The target was the transcriptional activator HlyU: MSFFSKIFGLSSMDKEKAKPKDEPVMYEGYAIVPSPDKAESGQWRLSGYIKKLGENPDDPEMERFFLRADTFPSREEAVEFTVRKGRQIIDEQGKRLFVDGEPTGRA

The starting binder was a nanobody, numbered sequentially along its chain: QVQLAESGGGLVQPGGSLRLSCSASGGSGDIFYVGWYRQAPGKQRELVASITLSGGSETNYADSVKGRFTISRDNVEKRVYLEMNNLKPEDTAVYYCNAFANNKFYWGQGTQVTVSS

Co-folded model of the target and the binder:
């Protein structure tokens, strides 16, 4: 794909354009990263990550994984509801989501 | 690896202007978010301005800089700018560029802005 690697000099690094993209959502200083997983039923499970910036530039970022039993027939639906759940978790827990100080965990 | 570089900091008198630039290199994925943060000595790092780089390029500003600072993007050169006008001594800080790409946050090394007579 010659012109698409154009001004960025590379080349054809974009050949996965056809793959669905799970755009992260910035909310209240957190990043919600949808990551639906396909269940054995063939439906898509509500799951994703909430990520927080470290307090200093050298601090590692922190994240919390969340998974719910809800499933959806399409991945796009699962992404939508994962983002909604991520916002709800942030609204309900706020600063306490990372209070234990661990770099990873569950929410 | 995405690497971020800030430029444009310096010493300026109150009421003056500066334009900070954040450029990204390395990495193969899209950048979805860029934020400018600042940290004054003895204070916690705070968000100054941010821009999403998907959709309509939504911007956000801290109350303390609204009307004085403008964040913008340059699609051709892959840069994000922070235009700082009517600078005040309380704007003195190290300014950091932050970006979200490849499902990670990346930080630049920071650029000093000093507003002083």
């Amino acid at each position: 794909m010659s012109f698409f690697s154009k001004i960025f000099g590379l080349s054809s690094m974009d050949k996965e354009k056809a793959k669905p993209k799970d755009e992260p959502v910035m909310y209240e200083g957190y990043a919600i990263v949808p990551s639906p997983d396909k269940a054995e039923s063939g439906q898509w499970r509500l799951s994703g990550y909430i990520k927080k910036l470290g307090e200093n530039p050298d601090d590692p970022e922190m994240e919390r994984f969340f998974l719910r039993a809800d499933t959806f027939p399409s991945r796009e639906e699962a992404v939508e509801f994962t983002v909604r759940k991520g916002r709800q978790i942030i609204d309900e827990q706020g600063k306490r989501l990372f209070v234990d100080g661990e770099p990873t965990g569950r929410a | 690896q995405v690497q971020l570089a800030e430029s444009g900091g310096g010493l300026v008198q109150p009421g003056g202007s500066l334009r900070l630039s954040c450029s990204a290199s390395g990495g193969s994925g899209d950048i979805f978010y860029v934020g400018w943060y600042r940290q004054a000595p003895g204070k916690q790092r705070e968000l100054v301005a941010s821009i999403t780089l998907s959709g309509g390029s939504e911007t956000n500003y801290a109350d303390s800089v609204k009307g004085r600072f403008t964040i913008s993007r340059d699609n051709v050169e892959k840069r994000v700018y922070l235009e700082m006008n009517n600078l005040k001594p309380e704007d003195t800080a190290v300014y950091y560029c932050n970006a979200f790409a490849n499902n990670k946050f990346y930080w630049g090394q920071g650029t000093q802005v000093t507003v002083s007579s």

All structures and binding outcomes described here were computational predictions, and none was measured.

The first mutant, F100V, was predicted to be strongly deleterious. In the starting binder, Phe100 of CDR3 lay against target Pro24, Ala31, Val33 and Lys51, whereas with valine no reliable binding pose emerged. The short, branched side chain probably could not span this largely nonpolar patch, and the starting design remained the running best.

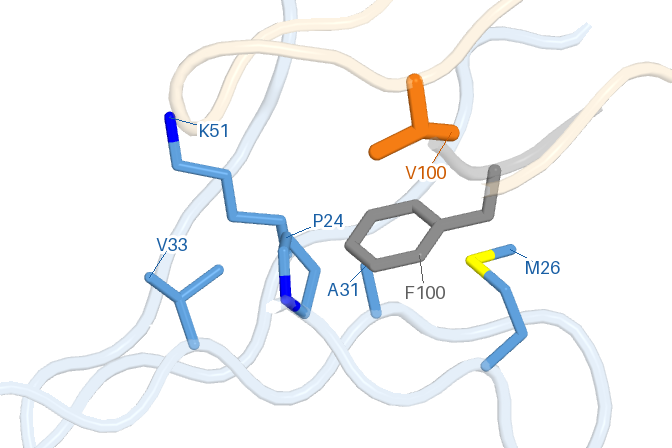
F100V is shown with the old side chain in gray, the new one in orange, and target Pro24, Met26, Ala31, Val33 and Lys51 in blue. These views use one predicted model apiece and draw its polar contacts as dashes; the discussion ignores those that don't recur across predictions.

S28T, in CDR1, was predicted to be neutral. The pose shifted, but neither serine nor threonine touched the target consistently, so the added methyl group apparently had nothing to pack against. The substitution was not kept.

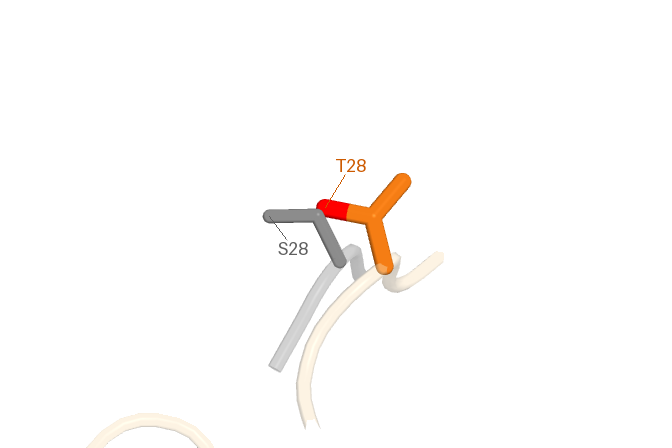
S28T is shown with the old binder superposed on the new pose and no target residue near enough to draw.

S28R left the modelled interface about as good as before. Although longer and positively charged, arginine found no lasting partner on the target either, and the binder retained Ser28.

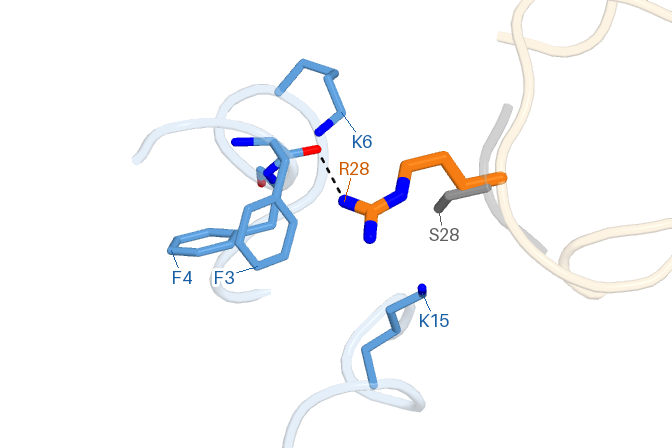
S28R is shown with target Phe3, Phe4, Lys6 and Lys15, the old binder superposed on the new pose.

With N98V, in CDR3, the modelled interface improved. Asparagine had only grazed target Leu53, whereas valine packed against it, plausibly because a nonpolar side chain suited the leucine better than an amide did. The pose also adjusted, bringing binder Phe100 onto target Met26 and binder Asn103 onto target Val33. This mutant became the running best.

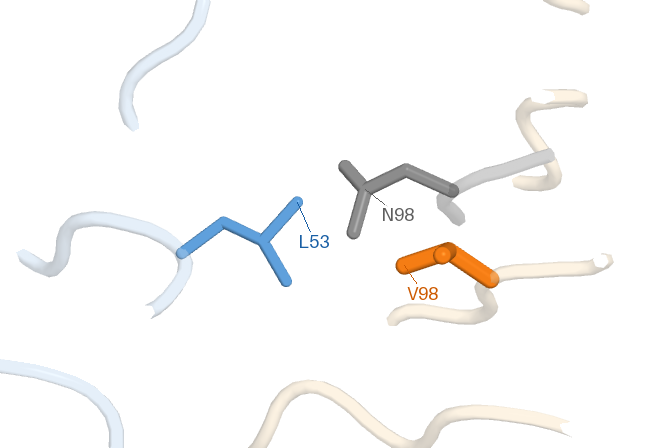
N98V is shown beside target Leu53.

Y33R+G55A was predicted to weaken binding greatly. Binder Tyr33 had rested on target Met26, and Gly55 in CDR2 had brushed target Ser12 and Met13, but the mutant could not be placed with confidence. A charge beside the methionine may have been unfavorable, or the loop may have needed glycine's flexibility. The two effects were not separated, and the pair was dropped.

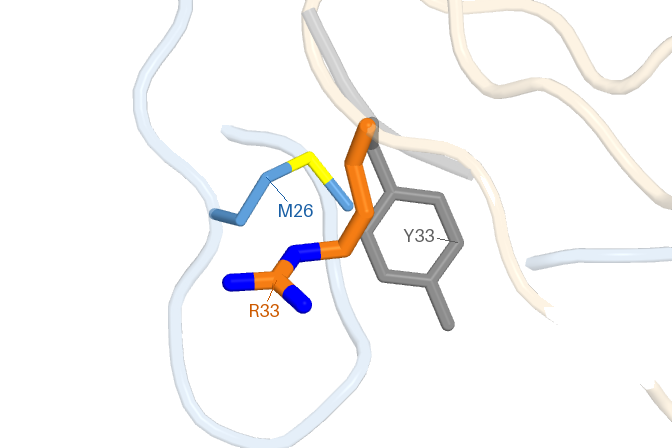
Y33R is shown beside target Met26, with the mutant superposed on the earlier pose.

The modelled interface deteriorated with G29W+N103W. Binder position 29 made no stable contact before or after. Trp103 kept the packing on target Val33 and the backbone hydrogen bond to target Lys51, and also reached target Tyr49. However, the pose moved, separating binder Val98 from target Leu53 and binder Phe100 from target Met26 and Ala31. The new contact seemed a poor exchange for this central packing, and neither substitution was retained.

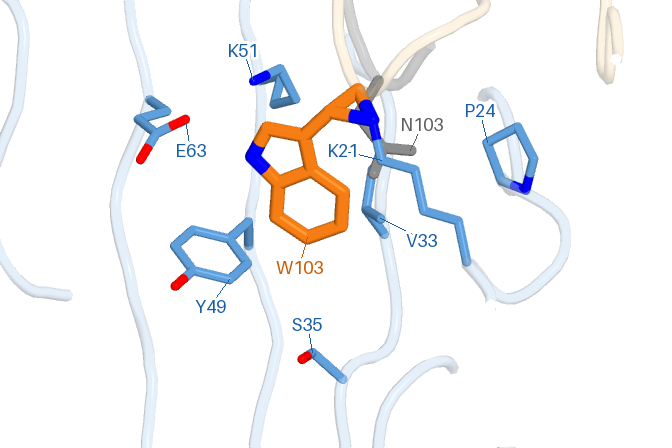
N103W is shown among target residues including Pro24, Val33, Tyr49 and Lys51.

G29F+T52I was predicted to be beneficial. Phe29, like the glycine before it, had no persistent target partner. In CDR2, Ile52 preserved threonine's contact with target Met26 while offering it a wholly nonpolar surface. In the shifted pose, binder Phe32 also reached that methionine, and framework Trp107 packed against target Glu55 and hydrogen-bonded to the backbone of target Asn56. Better enclosure of the methionine may have helped, although neither substitution was tested alone. Both entered the running best.

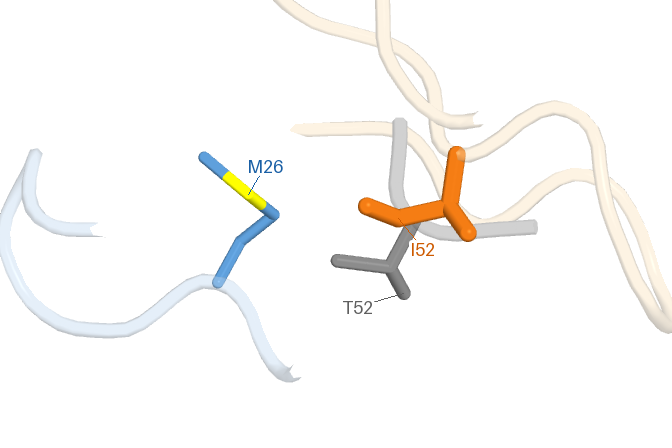
T52I is shown beside target Met26.

For I52L+F100L, the prediction was weaker binding. Leu52 still met target Met26, but Leu100 held only target Pro24, giving up Ala31, Val33 and Lys51. As the pose changed, new contacts formed, including binder Tyr96 with target Pro57, while others lapsed, including binder Phe32 with target Met26. Reduced coverage by residue 100 was a plausible but unisolated cause, and the running best stood.

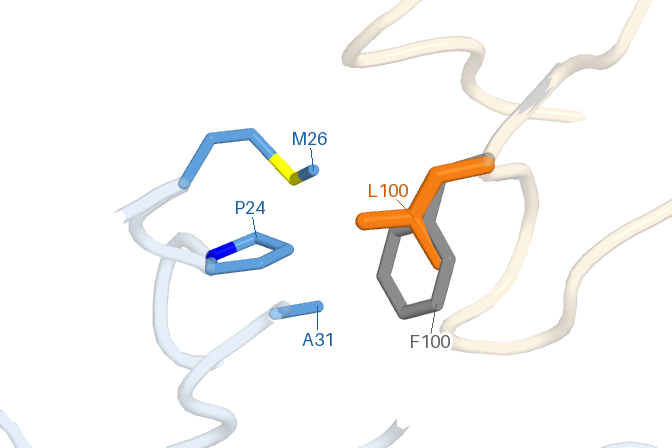
F100L is shown with target Pro24, Met26 and Ala31, the old binder superposed on the new pose.

Y33W+F100L made no appreciable difference to predicted binding. Trp33 stayed on target Met26, although binder Ile52 lost that contact, and Leu100 this time reached both target Pro24 and Ala31. Leucine was therefore tolerated in this setting, perhaps because the larger ring at position 33 or the altered pose compensated for it. The pair was not carried forward.

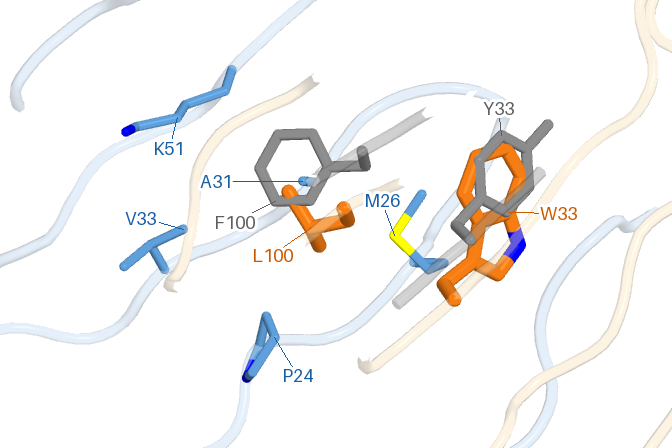
Y33W+F100L is shown with target Pro24, Met26, Ala31, Val33 and Lys51.

F100S+N103M was predicted to be severely deleterious. No dependable pose remained in which to trace the former contacts of binder Phe100 and Asn103 around target Val33 and Lys51. Given the earlier result with valine, a small polar serine probably left the nonpolar patch uncovered, though the methionine could also have contributed. Both were discarded.

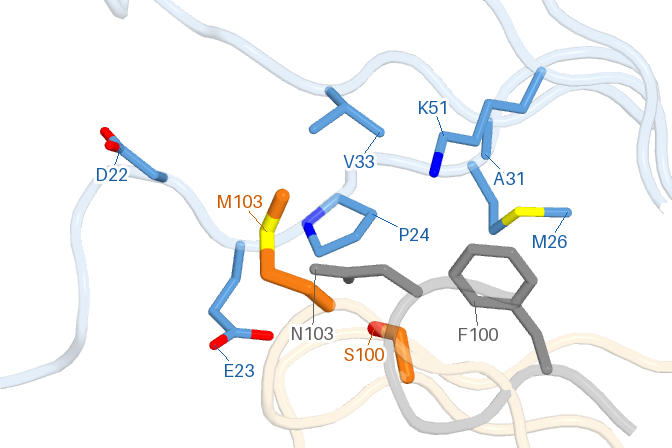
F100S+N103M is shown among target residues including Pro24, Met26, Ala31, Val33 and Lys51.

With F105D, the modelled interface deteriorated sharply. Phe105 in CDR3 had contacted target Met26, Ala31, Lys51, Lys52 and Leu53, and the aspartate mutant had no convincing bound arrangement. The nearby lysines might have seemed to invite an acidic residue, but lysine also has a long hydrocarbon stem, and this surface appeared to favor a broad ring over a small charged group. The running best was unchanged.

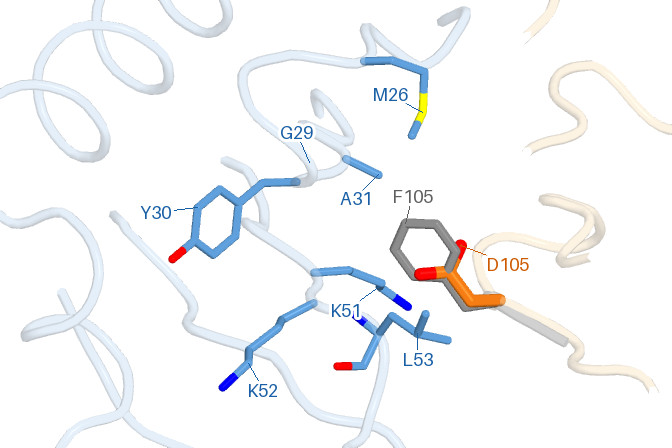
F105D is shown near target Met26, Ala31, Lys51, Lys52 and Leu53, with the mutant superposed on the earlier pose.

S28Y+F105Y was predicted to strengthen binding. Tyr28 reached target Leu10, giving that CDR1 position a contact that serine had lacked. Tyr105 kept an aromatic ring against target Lys51, Lys52 and Leu53, though it no longer met Met26 or Ala31. The shifted pose also cost framework Arg45 its contact with target Leu53, and framework Trp107 its contacts with target Glu55 and Asn56. The contacts alone thus did not clearly explain the gain. Both tyrosines passed into the running best.

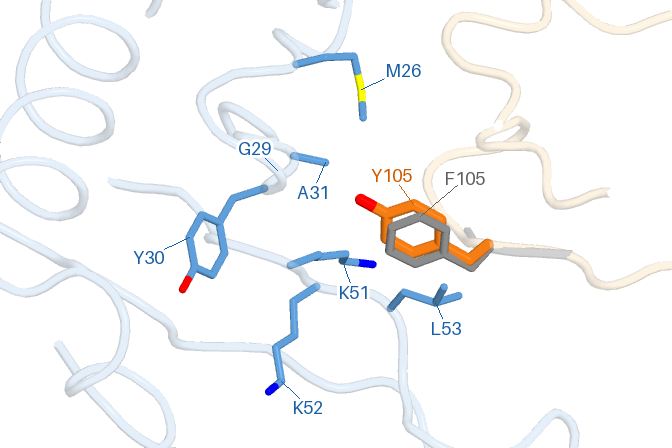
F105Y is shown near target Met26, Ala31, Lys51, Lys52 and Leu53, the old binder superposed on the new pose.

F32N+L53K brought a large loss in predicted binding. Binder Phe32 had covered target Glu23, Pro24 and Met26, of which asparagine retained only Pro24. The binder's own residue 53, in CDR2, had no regular target contact as either leucine or lysine. Loss of the aromatic surface was the more visible explanation, but an indirect effect of the new charge remained possible. The pair was set aside.

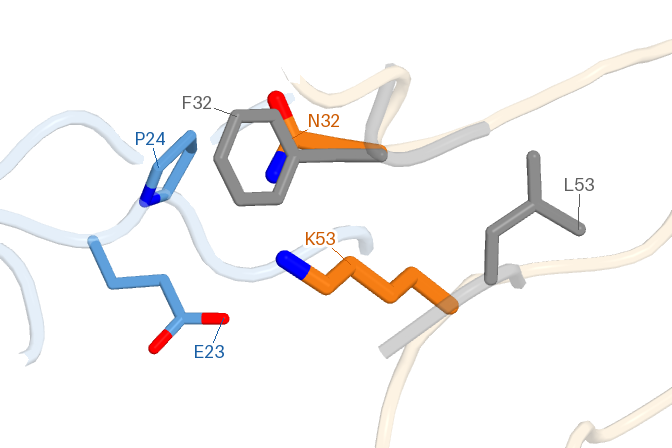
F32N+L53K is shown with target Glu23 and Pro24, the old binder superposed on the new pose.

L53I+Y105M was predicted to be highly deleterious. Binder Ile53 gained a contact with target Phe8, but Met105 touched only target Leu53, leaving Lys51 and Lys52. In the rearranged complex, binder Phe100 reached target Leu53 while binder Tyr37 and Val98 came away from it, and framework Arg45 lost its hydrogen bond to the backbone of target Glu55. A flexible methionine may have been a poor replacement for a flat ring, despite being hydrophobic. Neither substitution was kept.

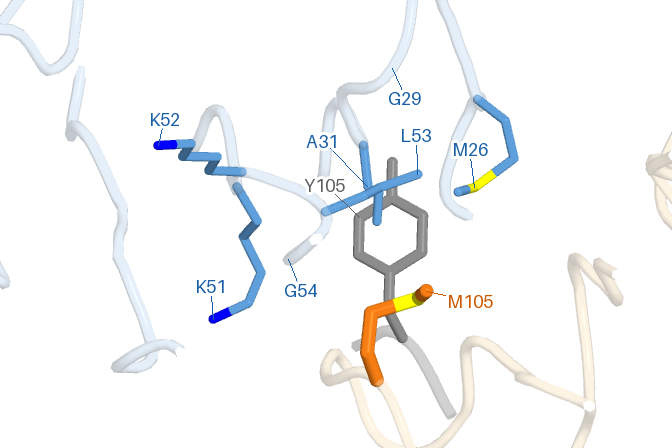
Y105M is shown among target residues including Met26, Ala31, Lys51, Lys52 and Leu53.

The modelled interface worsened greatly with Y28W+N103Y. Trp28 lost the contact with target Leu10. Tyr103 preserved asparagine's interactions and added packing on target Lys21 and Pro24, along with a hydrogen bond to the backbone of target Asp22. These contacts did not account for so large a decline, although the earlier mutant with a bulky ring at position 103 had also fared poorly. The running best stood.

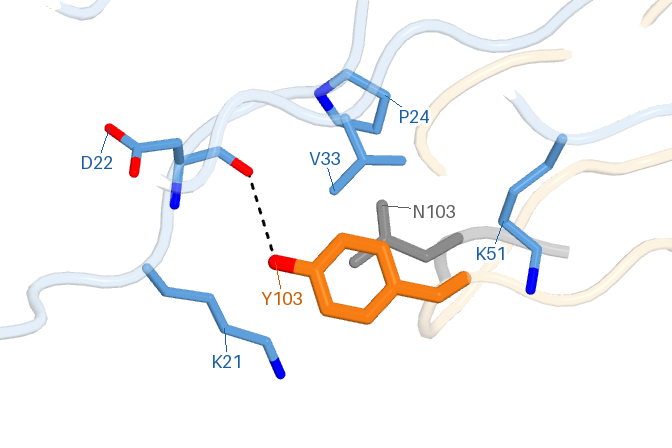
N103Y is shown with target Lys21, Asp22, Pro24, Val33 and Lys51.

I52P+Y105Q was expected to weaken binding drastically. Binder Ile52 had packed against target Met26, and binder Tyr105 against target Lys51, Lys52 and Leu53, but the mutant yielded no trustworthy pose. Proline could have distorted CDR2, and glutamine removed the ring from position 105. Either might have been enough, and both were dropped.

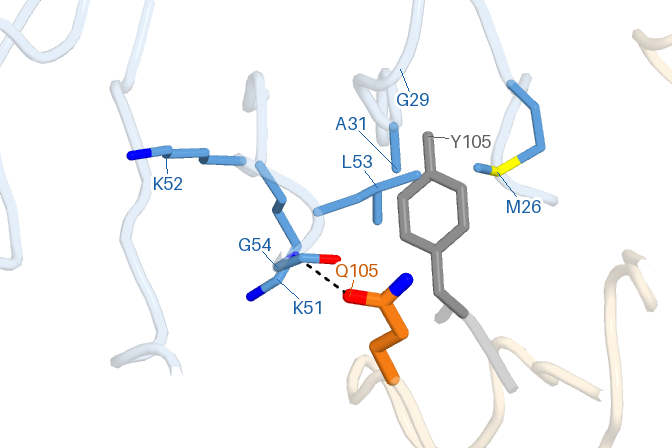
Y105Q is shown with nearby target residues including Met26, Ala31, Lys51, Lys52 and Leu53.

Y28E+V34I was predicted to be neutral. Glu28 gave up the contact with target Leu10, and binder residue 34 had no consistent target contact as valine or isoleucine. This suggested that the Leu10 contact was dispensable, unless the isoleucine compensated indirectly. The mutant did not replace the running best.

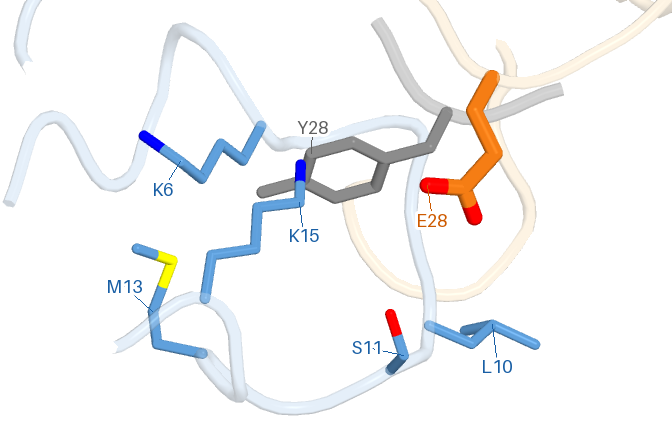
Y28E is shown with target Lys6, Leu10, Ser11, Met13 and Lys15.

With I31N, predicted binding fell steeply. The pose shifted, yet neither side chain at this CDR1 position engaged the target steadily, so direct contacts offered no explanation. Isoleucine may have supported the loop that presented binder Phe32 and Tyr33, a role for which polar asparagine would be less suited. The binder retained Ile31.

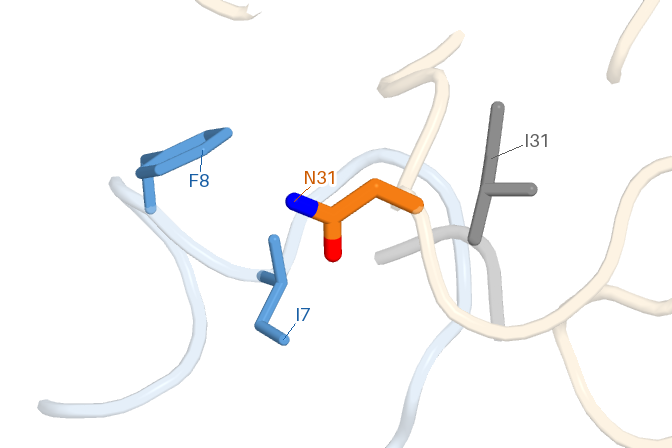
I31N is shown with target Ile7 and Phe8, the old binder superposed on the new pose.

The best design overall carried S28Y+G29F+T52I+N98V+F105Y. Its interface was modelled with confidence and was predicted to be far better than that of the starting binder.

Its sequence was: QVQLAESGGGLVQPGGSLRLSCSASGGYFDIFYVGWYRQAPGKQRELVASIILSGGSETNYADSVKGRFTISRDNVEKRVYLEMNNLKPEDTAVYYCVAFANNKYYWGQGTQVTVSS

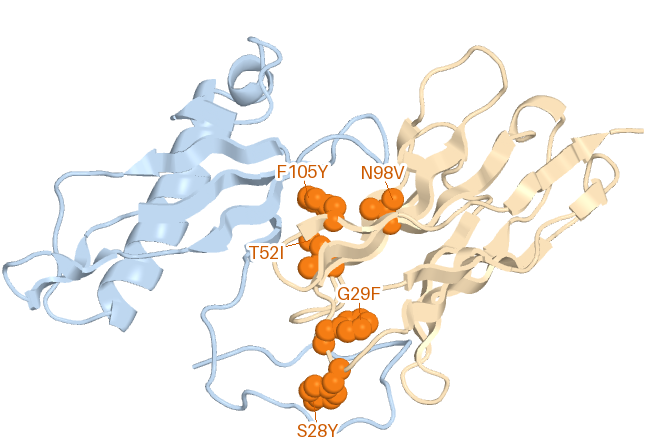
The whole final complex is shown with the target in pale blue, the binder in pale orange, and the side chains of S28Y+G29F+T52I+N98V+F105Y as orange spheres.

Taken together, the predictions favored a binder that covered two neighboring parts of the target with nonpolar and aromatic side chains. At target Lys51, Lys52 and Leu53, they favored phenylalanine or tyrosine at binder position 105 and valine at 98, supported by framework Tyr37 and Trp107. N98V was the only substitution predicted to help when tested alone. Around target Pro24, Met26 and Ala31, they favored a large hydrophobic residue at binder position 100, where phenylalanine was the safest choice and leucine was tolerated in one pairing. Aromatic residues at binder positions 32 and 33 and isoleucine at 52 completed the packing around the methionine. Binder Asn103 sufficed for the backbone hydrogen bond to target Lys51, and binder Ile31 appeared to matter indirectly, whereas position 28 accepted varied chemistry.

The predictions disfavored small side chains at binder position 100, loss of the ring at 105 and a polar replacement at 31. On the weaker evidence of paired substitutions, they also disfavored asparagine at 32, arginine at 33, proline at 52 and bulky aromatics at 103. Extra contacts at the edge of the site were a less dependable guide to predicted binding than preservation of the central nonpolar packing.